Mutations in a minibinder designed against monooxygenase YcnE

The target was monooxygenase YcnE from Bacillaceae.

Target sequence: MLVLHAFFKVDPNQREEYLGHARQVMEGSKAEEGCNSYHLYEDTLVPNAFVMVEEWKDAAALEYHFGTAHYKAFKEATVGMVVEPPQLVKYEVARKI

Starting binder sequence: SKEEEEEEEEEESVEELRRRLKQLLRLLKRFVDPIDDNSPYKKLMQRLLKNFEEIRDNAENGGKSSRRELLIAIRIIKQELVILYDLMT

A model of the two together, with the target as the first chain:
């Protein structure tokens, strides 16, 4: 099982457009067989600082996700809406306790 | 598309396009800065940055060629950002 945290600092002037694209990628991602969960959260102390918290069955499921049309569309639409490069952190989970 | 680019040109001033280009260049620098200094790819990206900074600085308000150059630069930088994002995943 893999857990992925993707951190985005979004340009305040593009917040609503970013959130629109984020909702679309979440909808597509939740429909993937390999997706256990997919959520977007915002830091309550830092406006426009977001994290996508994702759980994937395995590495193959995550690789499949990166090849999907909905992921590629999200990436292409939002890559210029951040003020710094996104930070992606992957955790390999031996078991969920 | 070419039609979408023409619509952006009609809706945005040269000053607004320069601001967008400036923001995207800062972002691209943040992607490129951590790359190993000996990388031929880093050297390529640094030349690209310099070329687009010159386009930004040379642009004139209301000039059609300046507007077209800014729009092309913005599109190319967005394409490069997608490539750099792919290298992160």
């Amino acid at each position: 099982m893999l857990v992925l945290h993707a951190f985005f600092k979004v340009d305040p002037n593009q917040r609503e457009e970013y959130l629109g694209h984020a909702r679309q990628v979440m909808e597509g991602s939740k429909a993937e067989e390999g997706c256990n969960s997919y959520h977007l959260y915002e830091d309550t102390l830092v406006p426009n600082a977001f994290v996508m918290v994702e759980e994937w069955k395995d590495a193959a499921a995550l690789e499949y996700h990166f090849g999907t049309a909905h992921y590629k569309a999200f990436k292409e639409a939002t890559v210029g809406m951040v003020v710094e490069p996104p930070q992606l952190v992957k955790y390999e989970v031996a078991r969920k306790i | 598309s070419k039609e979408e680019e023409e619509e952006e040109e009609e809706e945005e001033s040269v000053e607004e396009l320069r601001r967008r280009l400036k923001q995207l260049l800062r972002l691209l620098k943040r992607f490129v800065d951590p790359i190993d200094d000996n990388s031929p790819y880093k050297k390529l990206m640094q030349r690209l940055l310099k070329n687009f900074e010159e386009i930004r600085d040379n642009a004139e308000n209301g000039g059609k060629s300046s507007r077209r150059e800014l729009l092309i630069a913005i599109r190319i930088i967005k394409q490069e950002l997608v490539i750099l994002y792919d290298l992160m995943t």

All structures and effects described here were predicted, and none came from measurement.

The first candidate combined L27F, R30P and T89I, and its predicted binding was far inferior to that of the starting design, which remained the running best. Binder L27 had rested against target V82 and E84, R30 had met target E84 and P85, and T89 had only grazed the target. The candidate could not be placed reliably. Proline may have disrupted the first helix, although its effect was not isolated.

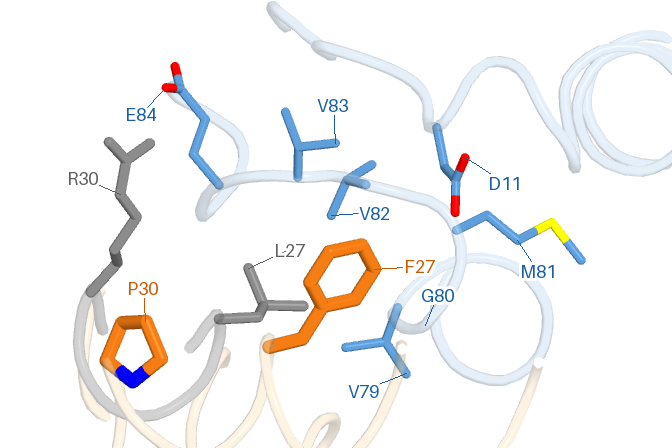
L27F and R30P near target V82, V83 and E84, with old side chains gray, new ones orange and target residues blue. Dashes in these pictures mark polar contacts in a single prediction; the description keeps to bonds found in a majority of the models.

Y85W had a favorable predicted effect on binding and became the running best. In the binder's third helix, Y85 had lain against target K75, V79 and P86. Tryptophan kept these contacts, reached target F8 and F74, and hydrogen-bonded to target Y71, while binder F31 gained contact with target P86. The larger ring probably filled this mostly hydrophobic site more completely.

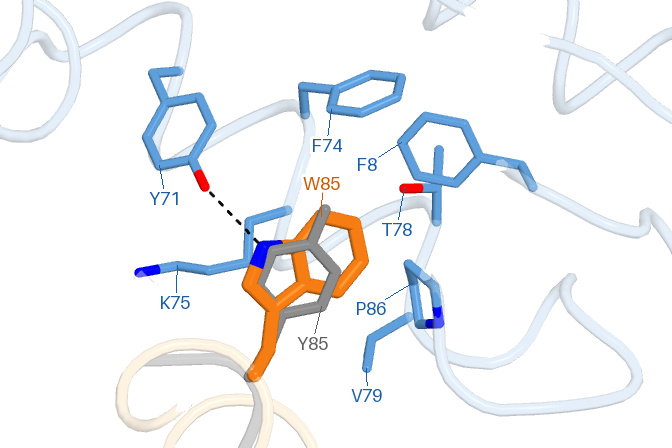
Y85W among target F8, Y71, F74, K75, V79 and P86.

Together, Q23M, W85E and T89V appeared strongly unfavorable to binding in the prediction. In the running best, Q23 hydrogen-bonded to target D11 and T89 contacted target F66. No dependable binding arrangement emerged for the candidate. Replacing the W85 ring with a charged group was a plausible cause, but the other mutations also removed polar groups and may have contributed.

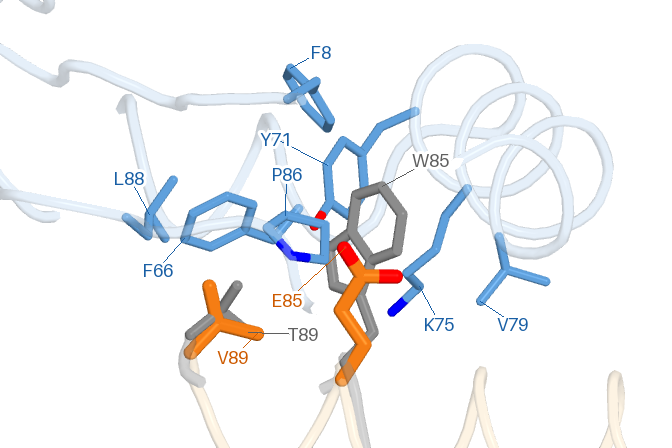
W85E and T89V with target F8, F66, Y71, K75 and P86.

The computed effect of E5I on binding was neutral, and it was not kept. Neither side chain at this first-helix position made lasting contact with the target. Binder F31 lost its contact with target P86 at no evident cost.

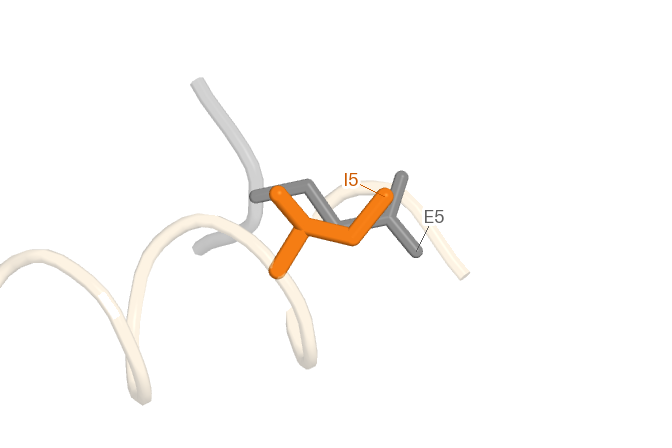
E5I, with the old binder overlaid on the new pose and no target residue close enough to draw.

Set against the running best, L24N was inferior in predicted binding. Binder L24, in the first helix, had covered target G80, which asparagine only brushed. A new contact between binder K78 and target V79 did not compensate. The shorter, polar side chain was probably a poorer cover for the exposed backbone at this glycine.

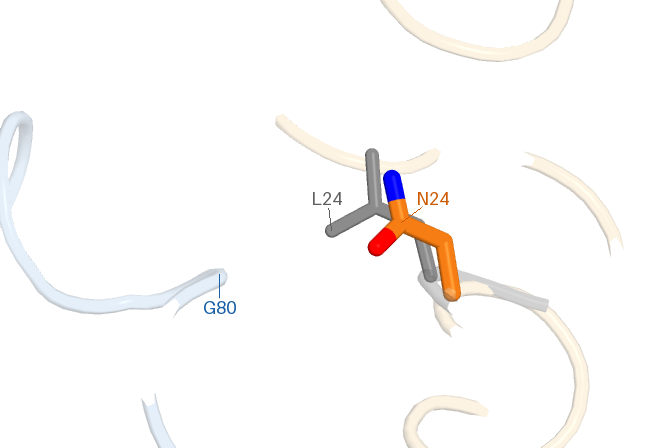
L24N beside target G80.

For L27V, R30M and L81V together, the modelled effect on binding was strongly unfavorable. V27 still met target V82 but no longer reached E84. M30 stayed against target E84 and P85 but could not make arginine's hydrogen bond to the backbone of target V83. V81, like leucine, contacted target V79. Shorter reach and the missing bond may both have mattered.

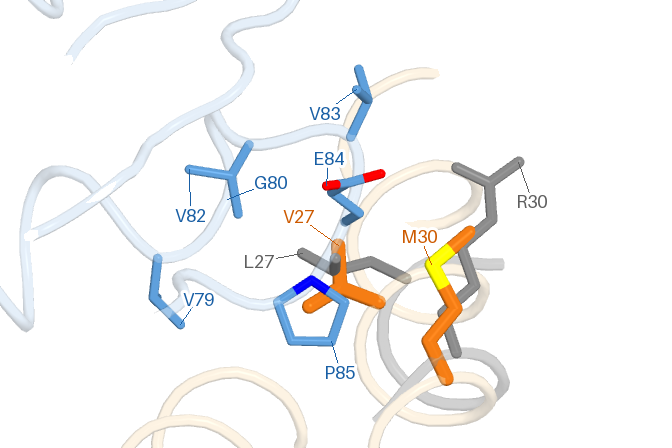
L27V and R30M along target V82, V83, E84 and P85.

The combination of K78S, L81I and T89A seemed highly detrimental to predicted binding. The mutated positions changed little in their contacts: 78 still skimmed target V79, 81 still leaned on it, and 89 still met target F66. Elsewhere, however, binder V82, W85 and D86 lost close contact with target E76, V79 and K75, respectively. This suggested that the third helix sat less snugly.

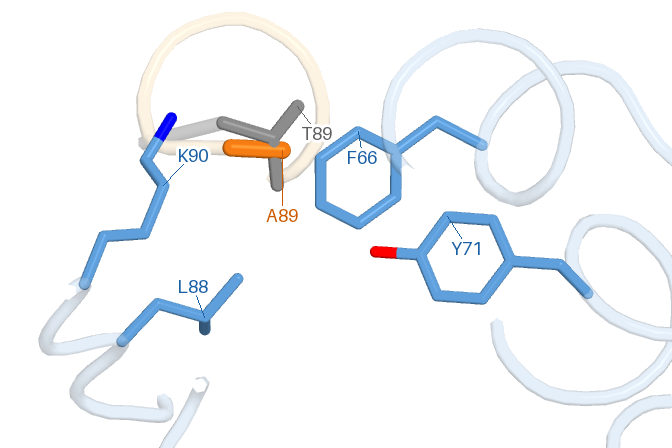
T89A near target F66, Y71, L88 and K90.

K64G had a neutral effect on predicted binding and was not carried forward. Neither lysine nor glycine at this third-helix position engaged the target steadily, consistent with the unchanged result.

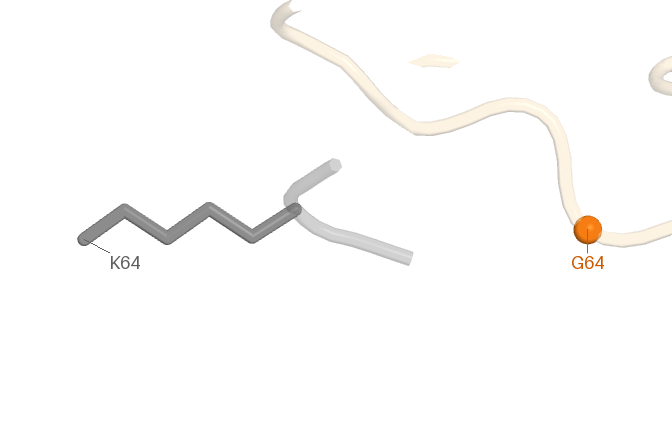
K64G, with the old binder overlaid on the new pose and no target residue near enough to show.

The candidate carrying L24F, R30K and V82D was predicted to bind less well than the running best. F24 still covered target G80, and K30 preserved arginine's contacts, including the backbone hydrogen bond. At binder position 82, aspartate traded valine's packing against target K75, E76 and V79 for a salt bridge with K75. Binder F31 also lost target P86. The new ion pair may not have repaid the lost nonpolar contact, though V82D was not tested alone.

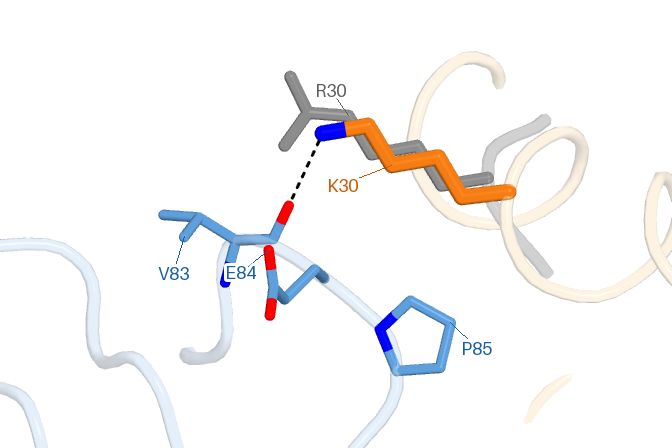
R30K beside target V83, E84 and P85.

R30A, L81I and W85R were jointly assessed as very unfavorable for predicted binding, and the candidate had no reliable position on the target. Alanine removed the side chain that had bonded to the target V83 backbone, and isoleucine reshaped the residue facing target V79. Arginine replaced the ring that had nestled against target F8 and F74 with a positive charge, probably a poor match there and beside target K75.

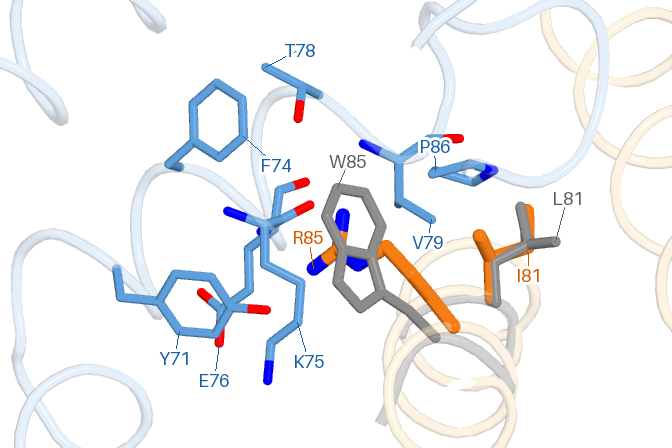
W85R and L81I, overlaid on the earlier design's pose, with target Y71, F74, K75, V79 and P86.

When placed in the running best, R30A, F31M and T89N appeared unfavorable to binding in the model. A30 retained target P85 but lost E84 and the V83 backbone bond. M31 also retained P85 but lost target P86, and N89 left target F66 for glancing contact with L88 and K90. Every mutated site gave something up, so the decline could not be assigned to one.

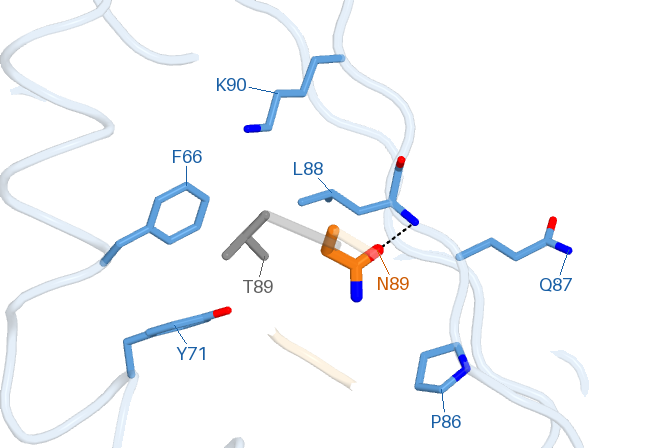
T89N near target F66, Y71, L88 and K90.

The predicted effect of T89Q on binding was neutral, and the running best was unchanged. At the binder's C-terminus, glutamine kept threonine's contact with target F66 and added packing and a hydrogen bond with target Y71. Its backbone also bonded to target K90, while binder F31 lost target P86. The richer contacts brought no clear gain.

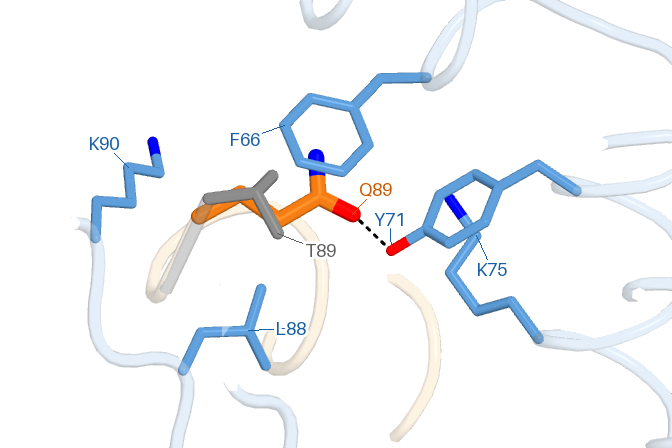
T89Q with target F66, Y71, K75 and K90.

Compared with the running best, the candidate with L24T, R30Y and D86Y was far inferior in predicted binding. It replaced the leucine covering target G80, the arginine bonded to the target V83 backbone, and the aspartate that formed a salt bridge with target K75. Its placement was too uncertain to show new contacts or separate these changes.

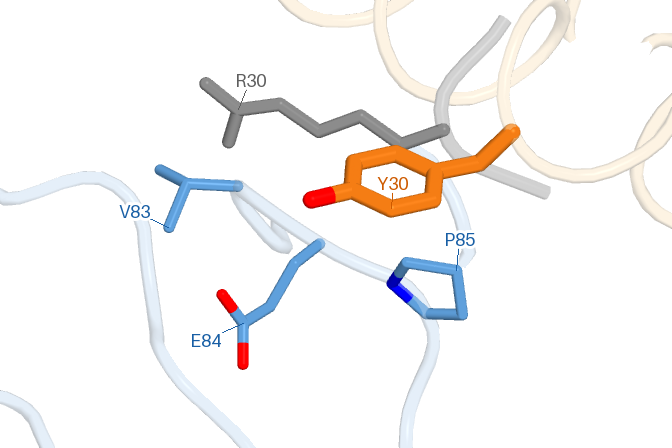
R30Y near target V83, E84 and P85.

L44E, L81M and T89Q together had a favorable computed effect on binding, and all were carried into the new running best. Position 44, in the second helix, made no steady target contact before or after. M81 took over leucine's contact with target V79. Q89 made the same contacts as when introduced alone, plus a hydrogen bond to target K75, while binder D86 lost its packing against that lysine. Because T89Q alone had been neutral, the gain apparently required L44E, L81M or both. Flexible methionine may have let the helix settle better, but this was not isolated.

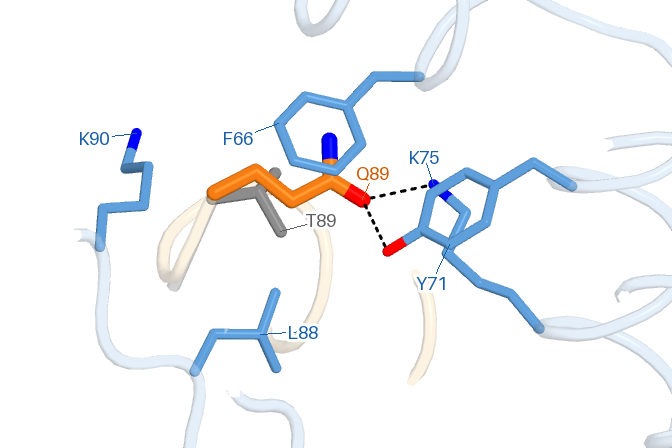
T89Q among target F66, Y71, K75, L88 and K90.

R30H, F31M and V82W together seemed strongly unfavorable to predicted binding, and no trustworthy complex was obtained. In the running best, R30 had both its backbone bond and a salt bridge with target E84, F31 covered target P85 and P86, and binder V82 met target E76 and V79. Histidine may have been too short for arginine's role, and tryptophan too bulky for valine's space.

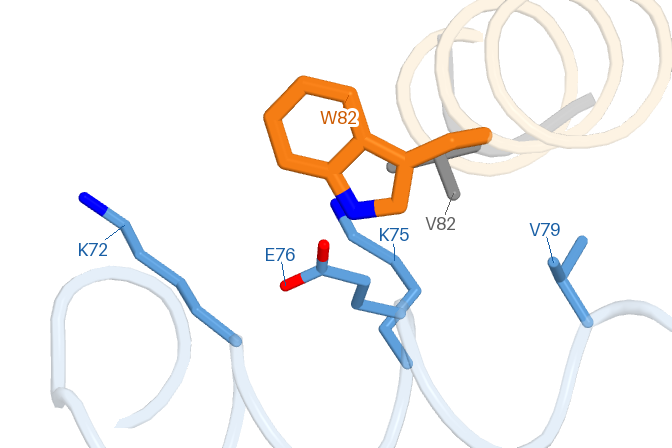
V82W facing target K72, K75, E76 and V79.

The modelled effect of E8K on binding was neutral, and it was not retained. This first-helix position had no lasting target contact with either charge.

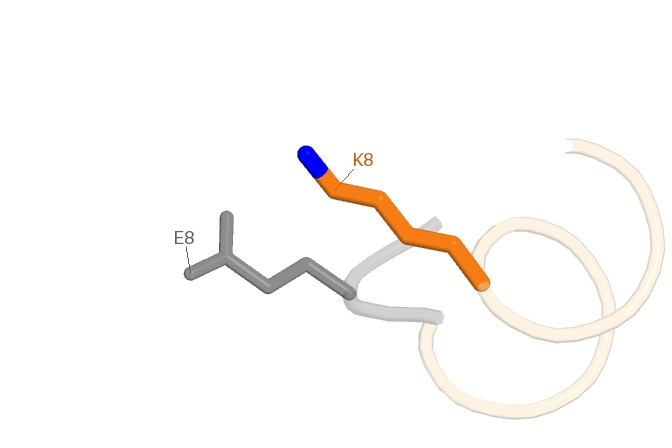
E8K, with no target residue close enough to draw.

The best design overall carried L44E, L81M, Y85W and T89Q. It was predicted to bind far better than the starting design, with a confidently modelled interface.

Final binder sequence: SKEEEEEEEEEESVEELRRRLKQLLRLLKRFVDPIDDNSPYKKEMQRLLKNFEEIRDNAENGGKSSRRELLIAIRIIKQEMVILWDLMQ

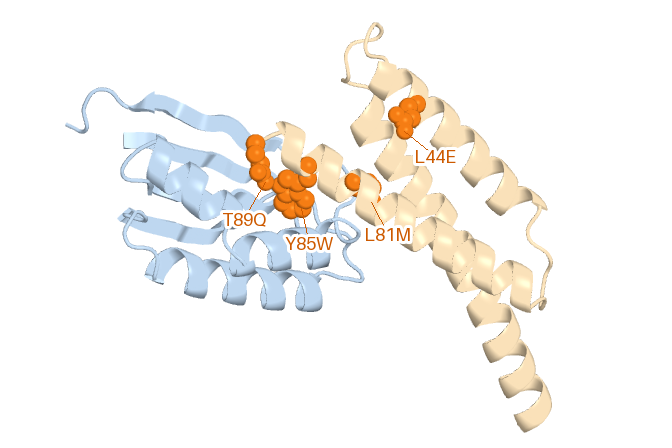
The final complex, with the target pale blue, the binder pale orange and side chains differing from the start as orange spheres.

The predictions favored a large aromatic residue at binder position 85, where tryptophan met target F8, F74, K75, V79 and P86 and hydrogen-bonded to Y71. This was the only gain traced to a single mutation. Around it, they favored nonpolar M81 and compact V82 on the binder against target V79, and acidic D86 opposite target K75. Glutamine at 89 offered hydrogen bonds to target Y71 and K75, but helped, if at all, only in combination.

On the first helix, the favored design kept polar Q23 toward target D11, leucine at 24 and 27, and aromatic F31 over target P85 and P86. Long, basic R30 reached the target V83 backbone and E84. Apart from L24, these preferences rested on contacts and combined mutations.

The predictions argued against asparagine at 24 and, less directly, against charge at 85, charged or bulky residues at 82, shorter side chains at 27, and proline or loss of the basic side chain at 30. Single mutations away from the interface, at 5, 8 and 64, offered no predicted benefit.